The target was the bacillithiol system redox-active protein YtxJ from Bacteroidota.

Target sequence: MNTTPLEKQDQLEEIKSAQGYSVIFKHNTTCPISKNRRANFEKNVELLPQGTAIYFLDLLSYREISDAIATSFDVKHESPQLLLIKDGACTFHQSLYDISAEDTAGAIRSN

Starting nanobody, numbered sequentially along the chain: QVQLQESGGGLVQAGGSLRLSCAASGNIDSSGYRGWYRQAPGKEREFVAAIARRDITDYADSVKGRFTISRDNAKNTVYLQMNSLKPEDTAVYYCASEDLRYWGQGTQVTVSS

Here is the predicted structure of the unmutated complex.
Amino acid sequence: MNTTPLEKQDQLEEIKSAQGYSVIFKHNTTCPISKNRRANFEKNVELLPQGTAIYFLDLLSYREISDAIATSFDVKHESPQLLLIKDGACTFHQSLYDISAEDTAGAIRSN
Amino acid sequence: QVQLQESGGGLVQAGGSLRLSCAASGNIDSSGYRGWYRQAPGKEREFVAAIARRDITDYADSVKGRFTISRDNAKNTVYLQMNSLKPEDTAVYYCASEDLRYWGQGTQVTVSS
């Protein structure tokens, strides 16, 4: 399963227009909760269906992209936060210690 | 605009206690993330404790069991209760909002042996 840093607005436009599922994982590199959840998610990323696009956003470096995500998908920002995007809309999101690769895979399968 | 104001620092003997406060004003979610960080002379600023939504808390290993973070949402204030203080806890303590977007000016804590 390949993961991609989310660092450009062009990538967000690709996510909005994608037909498959995309995961956006927003994290803060100075916060233990965020570090814990990213490490746990990465360890379990293979639970996601093959073909799921996975993006990691460094919140401290790319605040403008984080703000654009909240506006584009109408989901209140939290840190860390996972958003599942399909057909230009957020279909599932989790924050803080709730973030789980297993739950995300379940959200994809239950569609 | 968001402003964070720390208070409660001071000089204390080793083994003593202090309670820091971080009062927030402006357009900030009172139930959102607030963190305490500290910086000792000649060292990098380091994480101490945080309280997140639904009052989920986290602590640096060096303070776990001695420090307790809490909040009063009605007063938009976060507290750090610091017990069993040690000389190595000496630092300027800073309060920060979610994603470190806003910082207070800091409050000095000095622990004498």

All structures and binding effects described here were computed, and none was measured.

The first trial made Y33->W in the binder's CDR1, where tyrosine only grazed target C31. The result was a large predicted gain. Tryptophan rested against C31, and the binder's framework residues Y37 and F47 settled onto target T30 and C31, respectively. The broader ring probably filled this space better, and the mutation was carried forward in the running best.

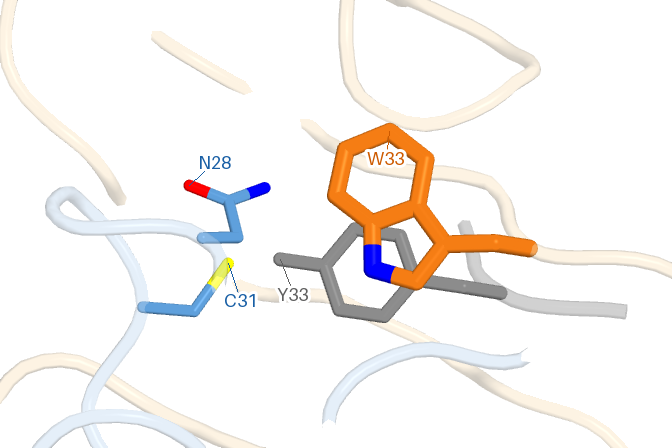
Y33->W is shown near target N28 and C31, with the old side chain gray, the new one orange and target residues blue. Each close-up shows one of several predicted models, with close polar atoms joined by dashes; the discussion ignores those that don't recur across predictions.

Trial 2 introduced A52->H in CDR2, replacing an alanine that lay against target L96. Predicted binding was about the same, so alanine stayed. Histidine also met L96, but the pose shifted, and binder W33 left target C31 for I33, S79 and L96. The contacts gained may simply have offset those lost.

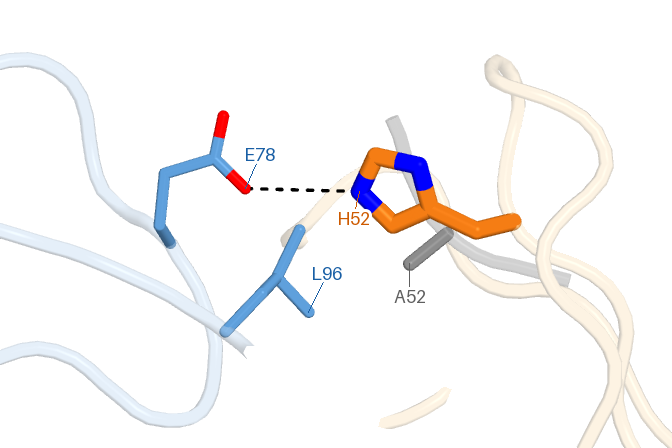
A52->H is shown with target E78 and L96.

In trial 3, E98->G removed a CDR3 glutamate whose backbone hydrogen-bonded to target R63. The variant came out behind the running best in the prediction. Glycine made no lasting target contact. Since the lost bond had come from the backbone, glycine's flexibility may have loosened the loop shape that presented it.

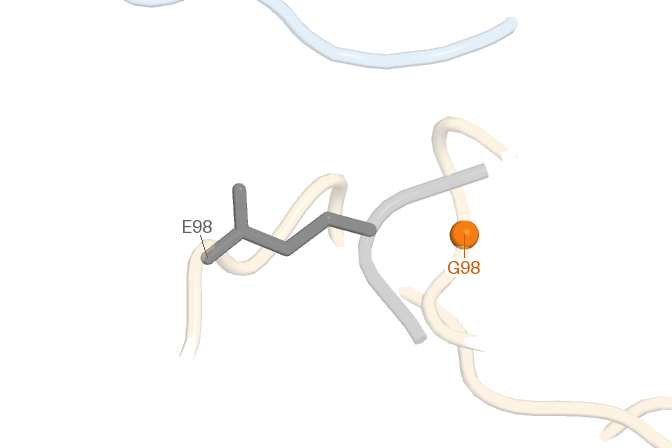
E98->G is shown with the old binder laid onto the new pose.

Trial 4 tested R101->Q in CDR3. The arginine formed a salt bridge with target D67 and lay against target R63 despite their like charges. The mutation was predicted to be very harmful. No reliable pose emerged, so the cause was uncertain, although the shorter, neutral glutamine could not have kept the salt bridge.

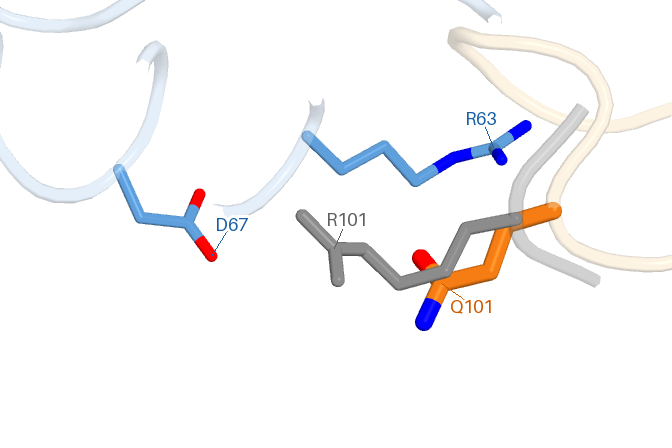
R101->Q is shown with target R63 and D67.

Trial 5 combined W33->Y + L100->Q, changing the CDR1 tryptophan on target C31 and a CDR3 leucine on target L60. This pair was predicted to bind far worse. Tyrosine still met C31, and glutamine kept L60 while hydrogen-bonding to target T30, but binder Y37 lost T30 and binder F47 lost C31. Weaker framework contact was a plausible cause, though this trial alone could not assign it to either mutation.

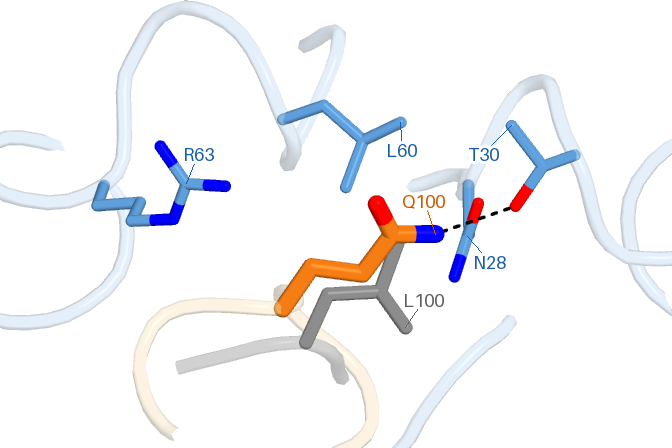
L100->Q, one of the pair, is shown with target N28, T30, L60 and R63.

Trial 6 made L100->Q alone, again replacing the leucine on target L60. It came out ahead in the prediction and became the running best. Glutamine stayed against L60 and hydrogen-bonded to target N28 and T30, suggesting that its amide satisfied polar groups that leucine could not. This also pointed to the return to tyrosine at binder position 33 as the source of the previous loss.

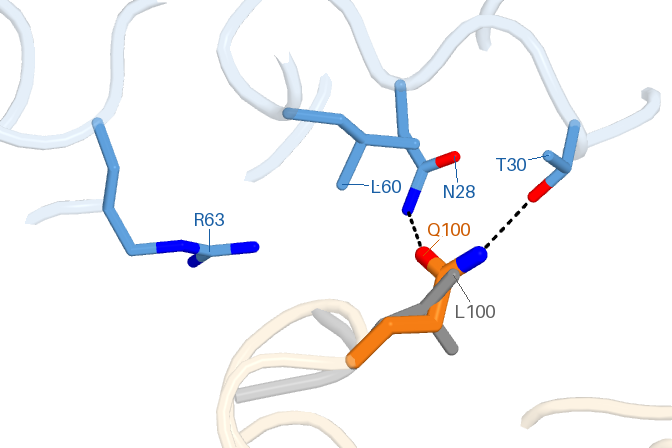
L100->Q is shown with target N28, T30, L60 and R63.

Y59->R, in trial 7, changed a CDR2 tyrosine that only brushed target P32. It was predicted to be harmless but brought no gain, and was not kept. Arginine made similarly faint contact, so the position was probably too peripheral to matter much.

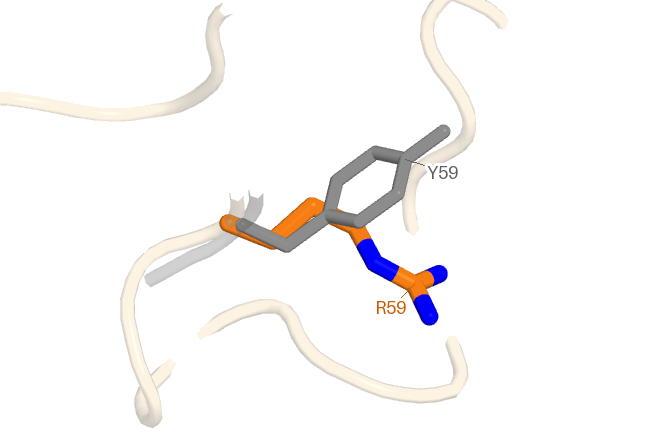
Y59->R is shown in close-up on the binder.

Trial 8 paired I56->L + D99->T. In CDR2, I56 lay against target L96 and Y97. In CDR3, D99 hydrogen-bonded to target N28, H77 and S79, touched L59 and bonded to R63 through its backbone. A large predicted loss followed, and the binder could not be placed with confidence. Disruption of the aspartate's polar network seemed a likely reason, but neither mutation was tested alone.

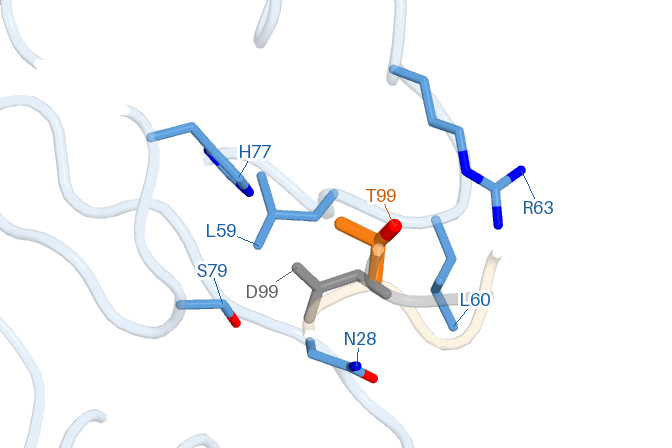
D99->T is shown with target N28, L59, L60, R63, H77 and S79.

Trial 9 reversed a CDR2 charge with R53->D, where arginine rested against target K76 and E78. The design fell far behind in the prediction and gave no dependable pose. Although an acid might have suited K76, aspartate lacked arginine's reach and may have been repelled by E78.

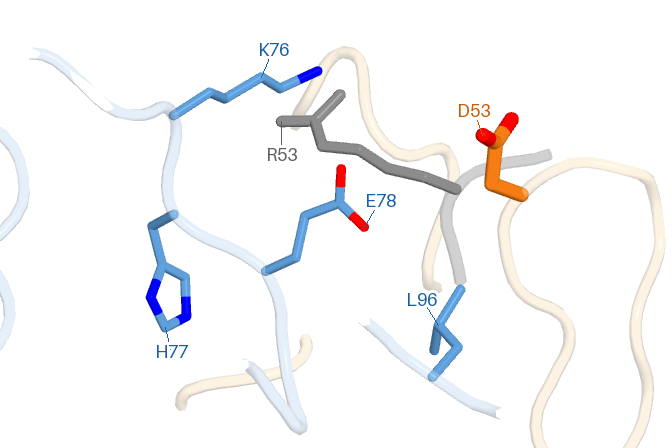
R53->D is shown with target K76, H77, E78 and L96.

In trial 10, W33->Q replaced the CDR1 ring that covered target C31. The variant was predicted to bind much worse. Glutamine found a hydrogen bond to the backbone of target S79, but its position no longer covered C31, and binder F47 lost that residue too. A polar bond apparently could not replace the broad aromatic surface.

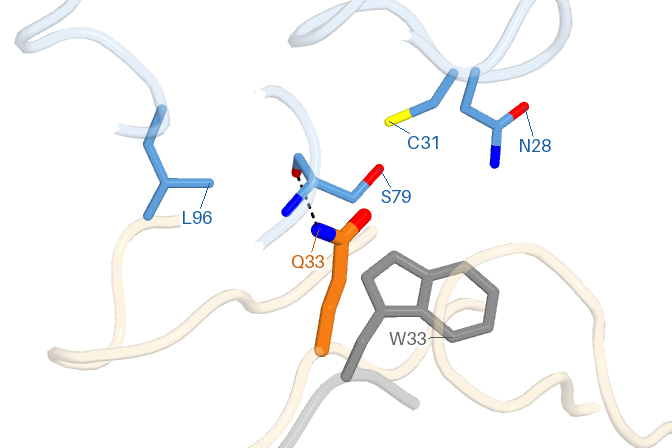
W33->Q is shown with target N28, C31, S79 and L96.

Trial 11 made R101->Y, replacing the CDR3 arginine that touched target R63 and paired with D67. The prediction was essentially unchanged, and arginine was retained. Tyrosine only skimmed R63, while binder W33, Y37 and F47 gained contacts and others were lost. The salt bridge therefore appeared dispensable here. These adjustments may have compensated for it in a way that glutamine did not allow.

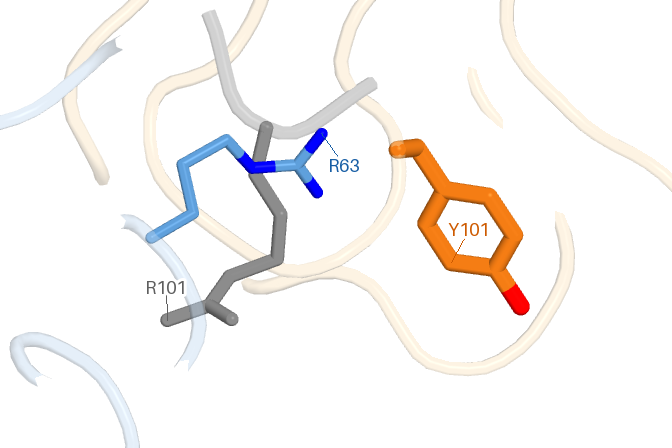
R101->Y is shown with target R63, the old binder laid onto the new pose.

Trial 12 joined R54->G + Q100->E. R54 in CDR2 formed a salt bridge with target D98, while Q100 in CDR3 bonded to target N28 and T30 and touched L60. Together they were predicted to be very harmful. Glycine had no stable contact, and glutamate kept T30 and L60 but lost N28. Unlike glutamine, a charged glutamate side chain cannot donate a hydrogen bond, which may have mattered alongside the missing salt bridge.

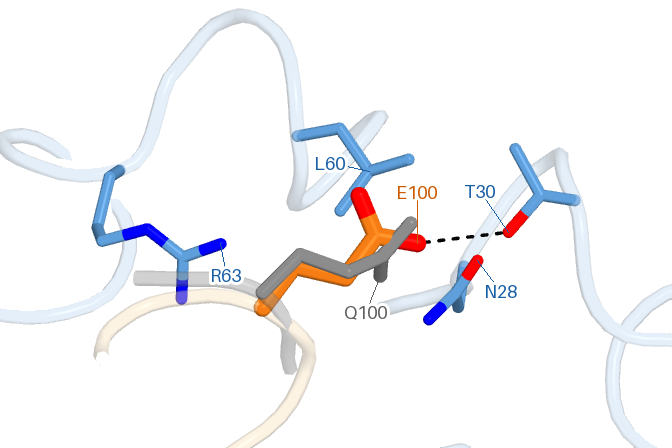
Q100->E is shown with target N28, T30, L60 and R63.

Trial 13 tested R54->H + Y59->R in CDR2, altering the arginine paired with target D98 and the tyrosine at the edge of target P32. The outcome was a predicted loss. Histidine held no target residue, and R59 remained marginal, although binder R53 gained a salt bridge to target E78. Because Y59->R alone had been neutral, the change at position 54 was the likelier cause.

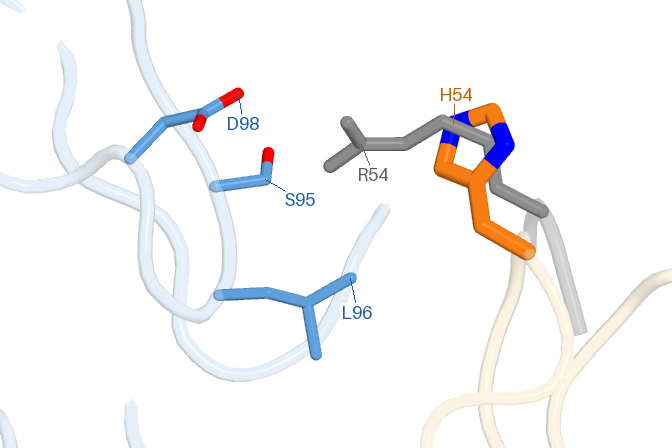
R54->H is shown with target S95, L96 and D98.

Trial 14 combined S31->D + R54->G, changing a CDR1 serine with no persistent target contact and the CDR2 arginine paired with target D98. The pair was predicted to be helpful, and both entered the running best. Neither new residue engaged the target steadily. Binder R53 formed a salt bridge with target E78, but it had also done so in the two preceding losses, so the contacts did not explain the gain. The result did make Q100->E the stronger suspect in trial 12.

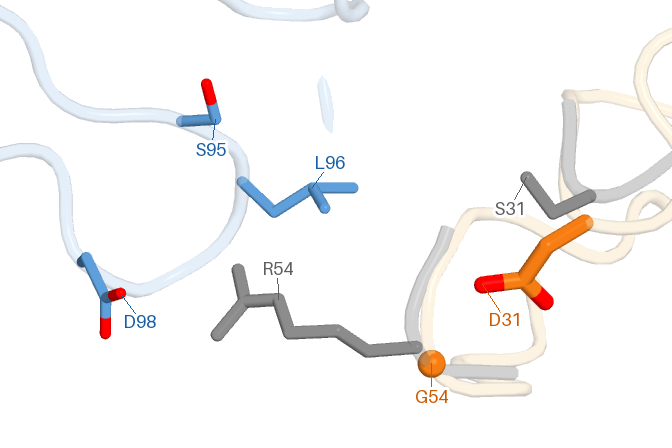
S31->D + R54->G is shown with target S95, L96 and D98.

Trial 15 returned to A52->H, at the CDR2 alanine against target L96. This time the design was predicted to bind better, and it became the running best. Histidine kept L96 and added a hydrogen bond to the backbone of target S79, while binder W33 stayed on target C31. The mutations adopted since trial 2 may have let the two rings fit together.

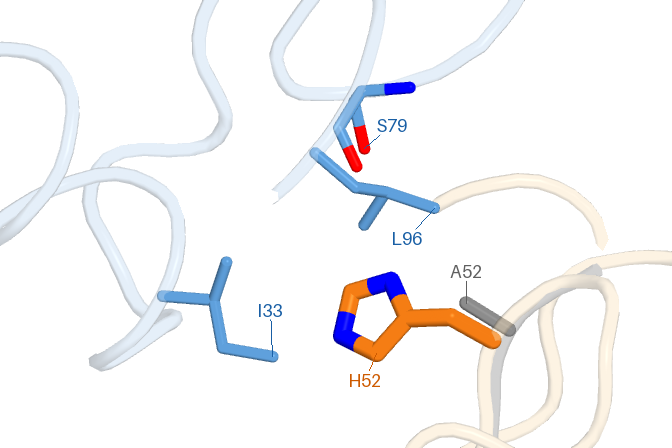
A52->H is shown with target I33, S79 and L96.

In trial 16, W33->V put a small branched side chain in place of the CDR1 tryptophan on target C31. It came out behind in the prediction. Valine made no consistent contact, and binder H52 lost its bond to target S79. Hydrophobic character without tryptophan's size was apparently not enough.

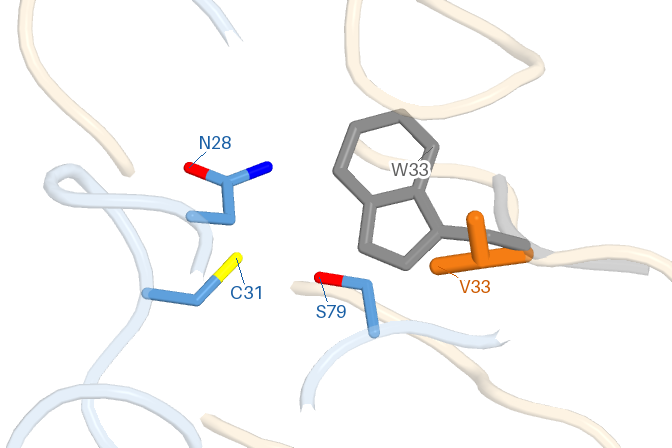
W33->V is shown with target N28, C31 and S79.

Trial 17 made Q100->Y in CDR3, where glutamine bonded to target N28 and T30 and lay on L60. The predicted loss was large. Tyrosine kept N28 and L60 but lost the bond to T30, and neighbouring binder D99 lost its contacts with target N28 and L59. The bulky ring probably crowded this polar site.

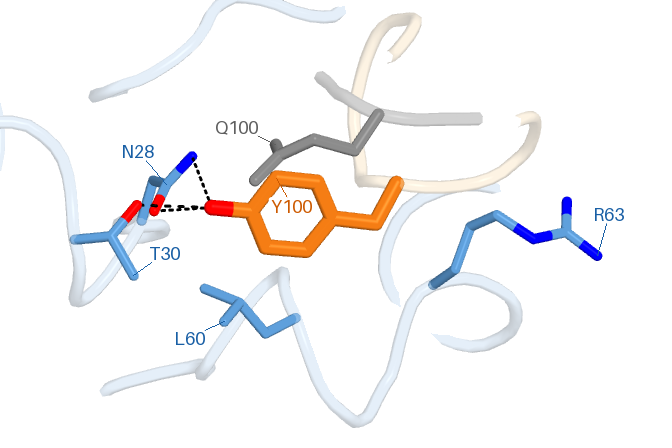
Q100->Y is shown with target N28, T30, L60 and R63.

The best design overall came from trial 15 and carried S31->D + Y33->W + A52->H + R54->G + L100->Q. It was predicted to bind far better than the start, with a confidently modelled interface.

Final sequence: QVQLQESGGGLVQAGGSLRLSCAASGNIDSDGWRGWYRQAPGKEREFVAAIHRGDITDYADSVKGRFTISRDNAKNTVYLQMNSLKPEDTAVYYCASEDQRYWGQGTQVTVSS

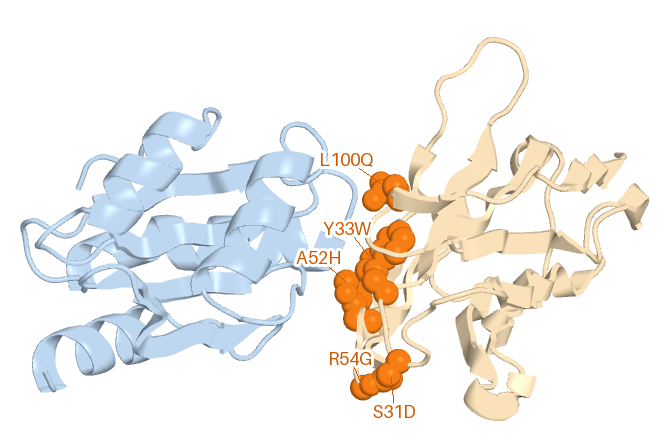
The final complex is shown with the target pale blue, the binder pale orange and side chains that differ from the start as orange spheres.

The predictions favored a binder that covered target T30 to I33 with W33, Y37, F47 and D58. Tryptophan at position 33 outperformed tyrosine, glutamine and valine. In CDR3, they favored glutamine at 100, which bonded to target N28 and T30, beside an aspartate at 99 that reached target N28, H77 and S79. In CDR2, arginine at 53 suited target E78, and histidine at 52 met target S79 and L96, though it helped only in the later background. Binder D29 paired with target K76 and binder I56 lay on target Y97, but neither was tested alone.

The changes to avoid, by prediction, were a smaller side chain at binder position 33, aspartate at 53, glycine at 98, tyrosine and probably glutamate at 100, glutamine at 101, and I56->L + D99->T. There was more freedom at 59 and 101, each of which accepted either arginine or tyrosine. Glycine at 54 was favored together with aspartate at 31, and their separate contributions remained unknown.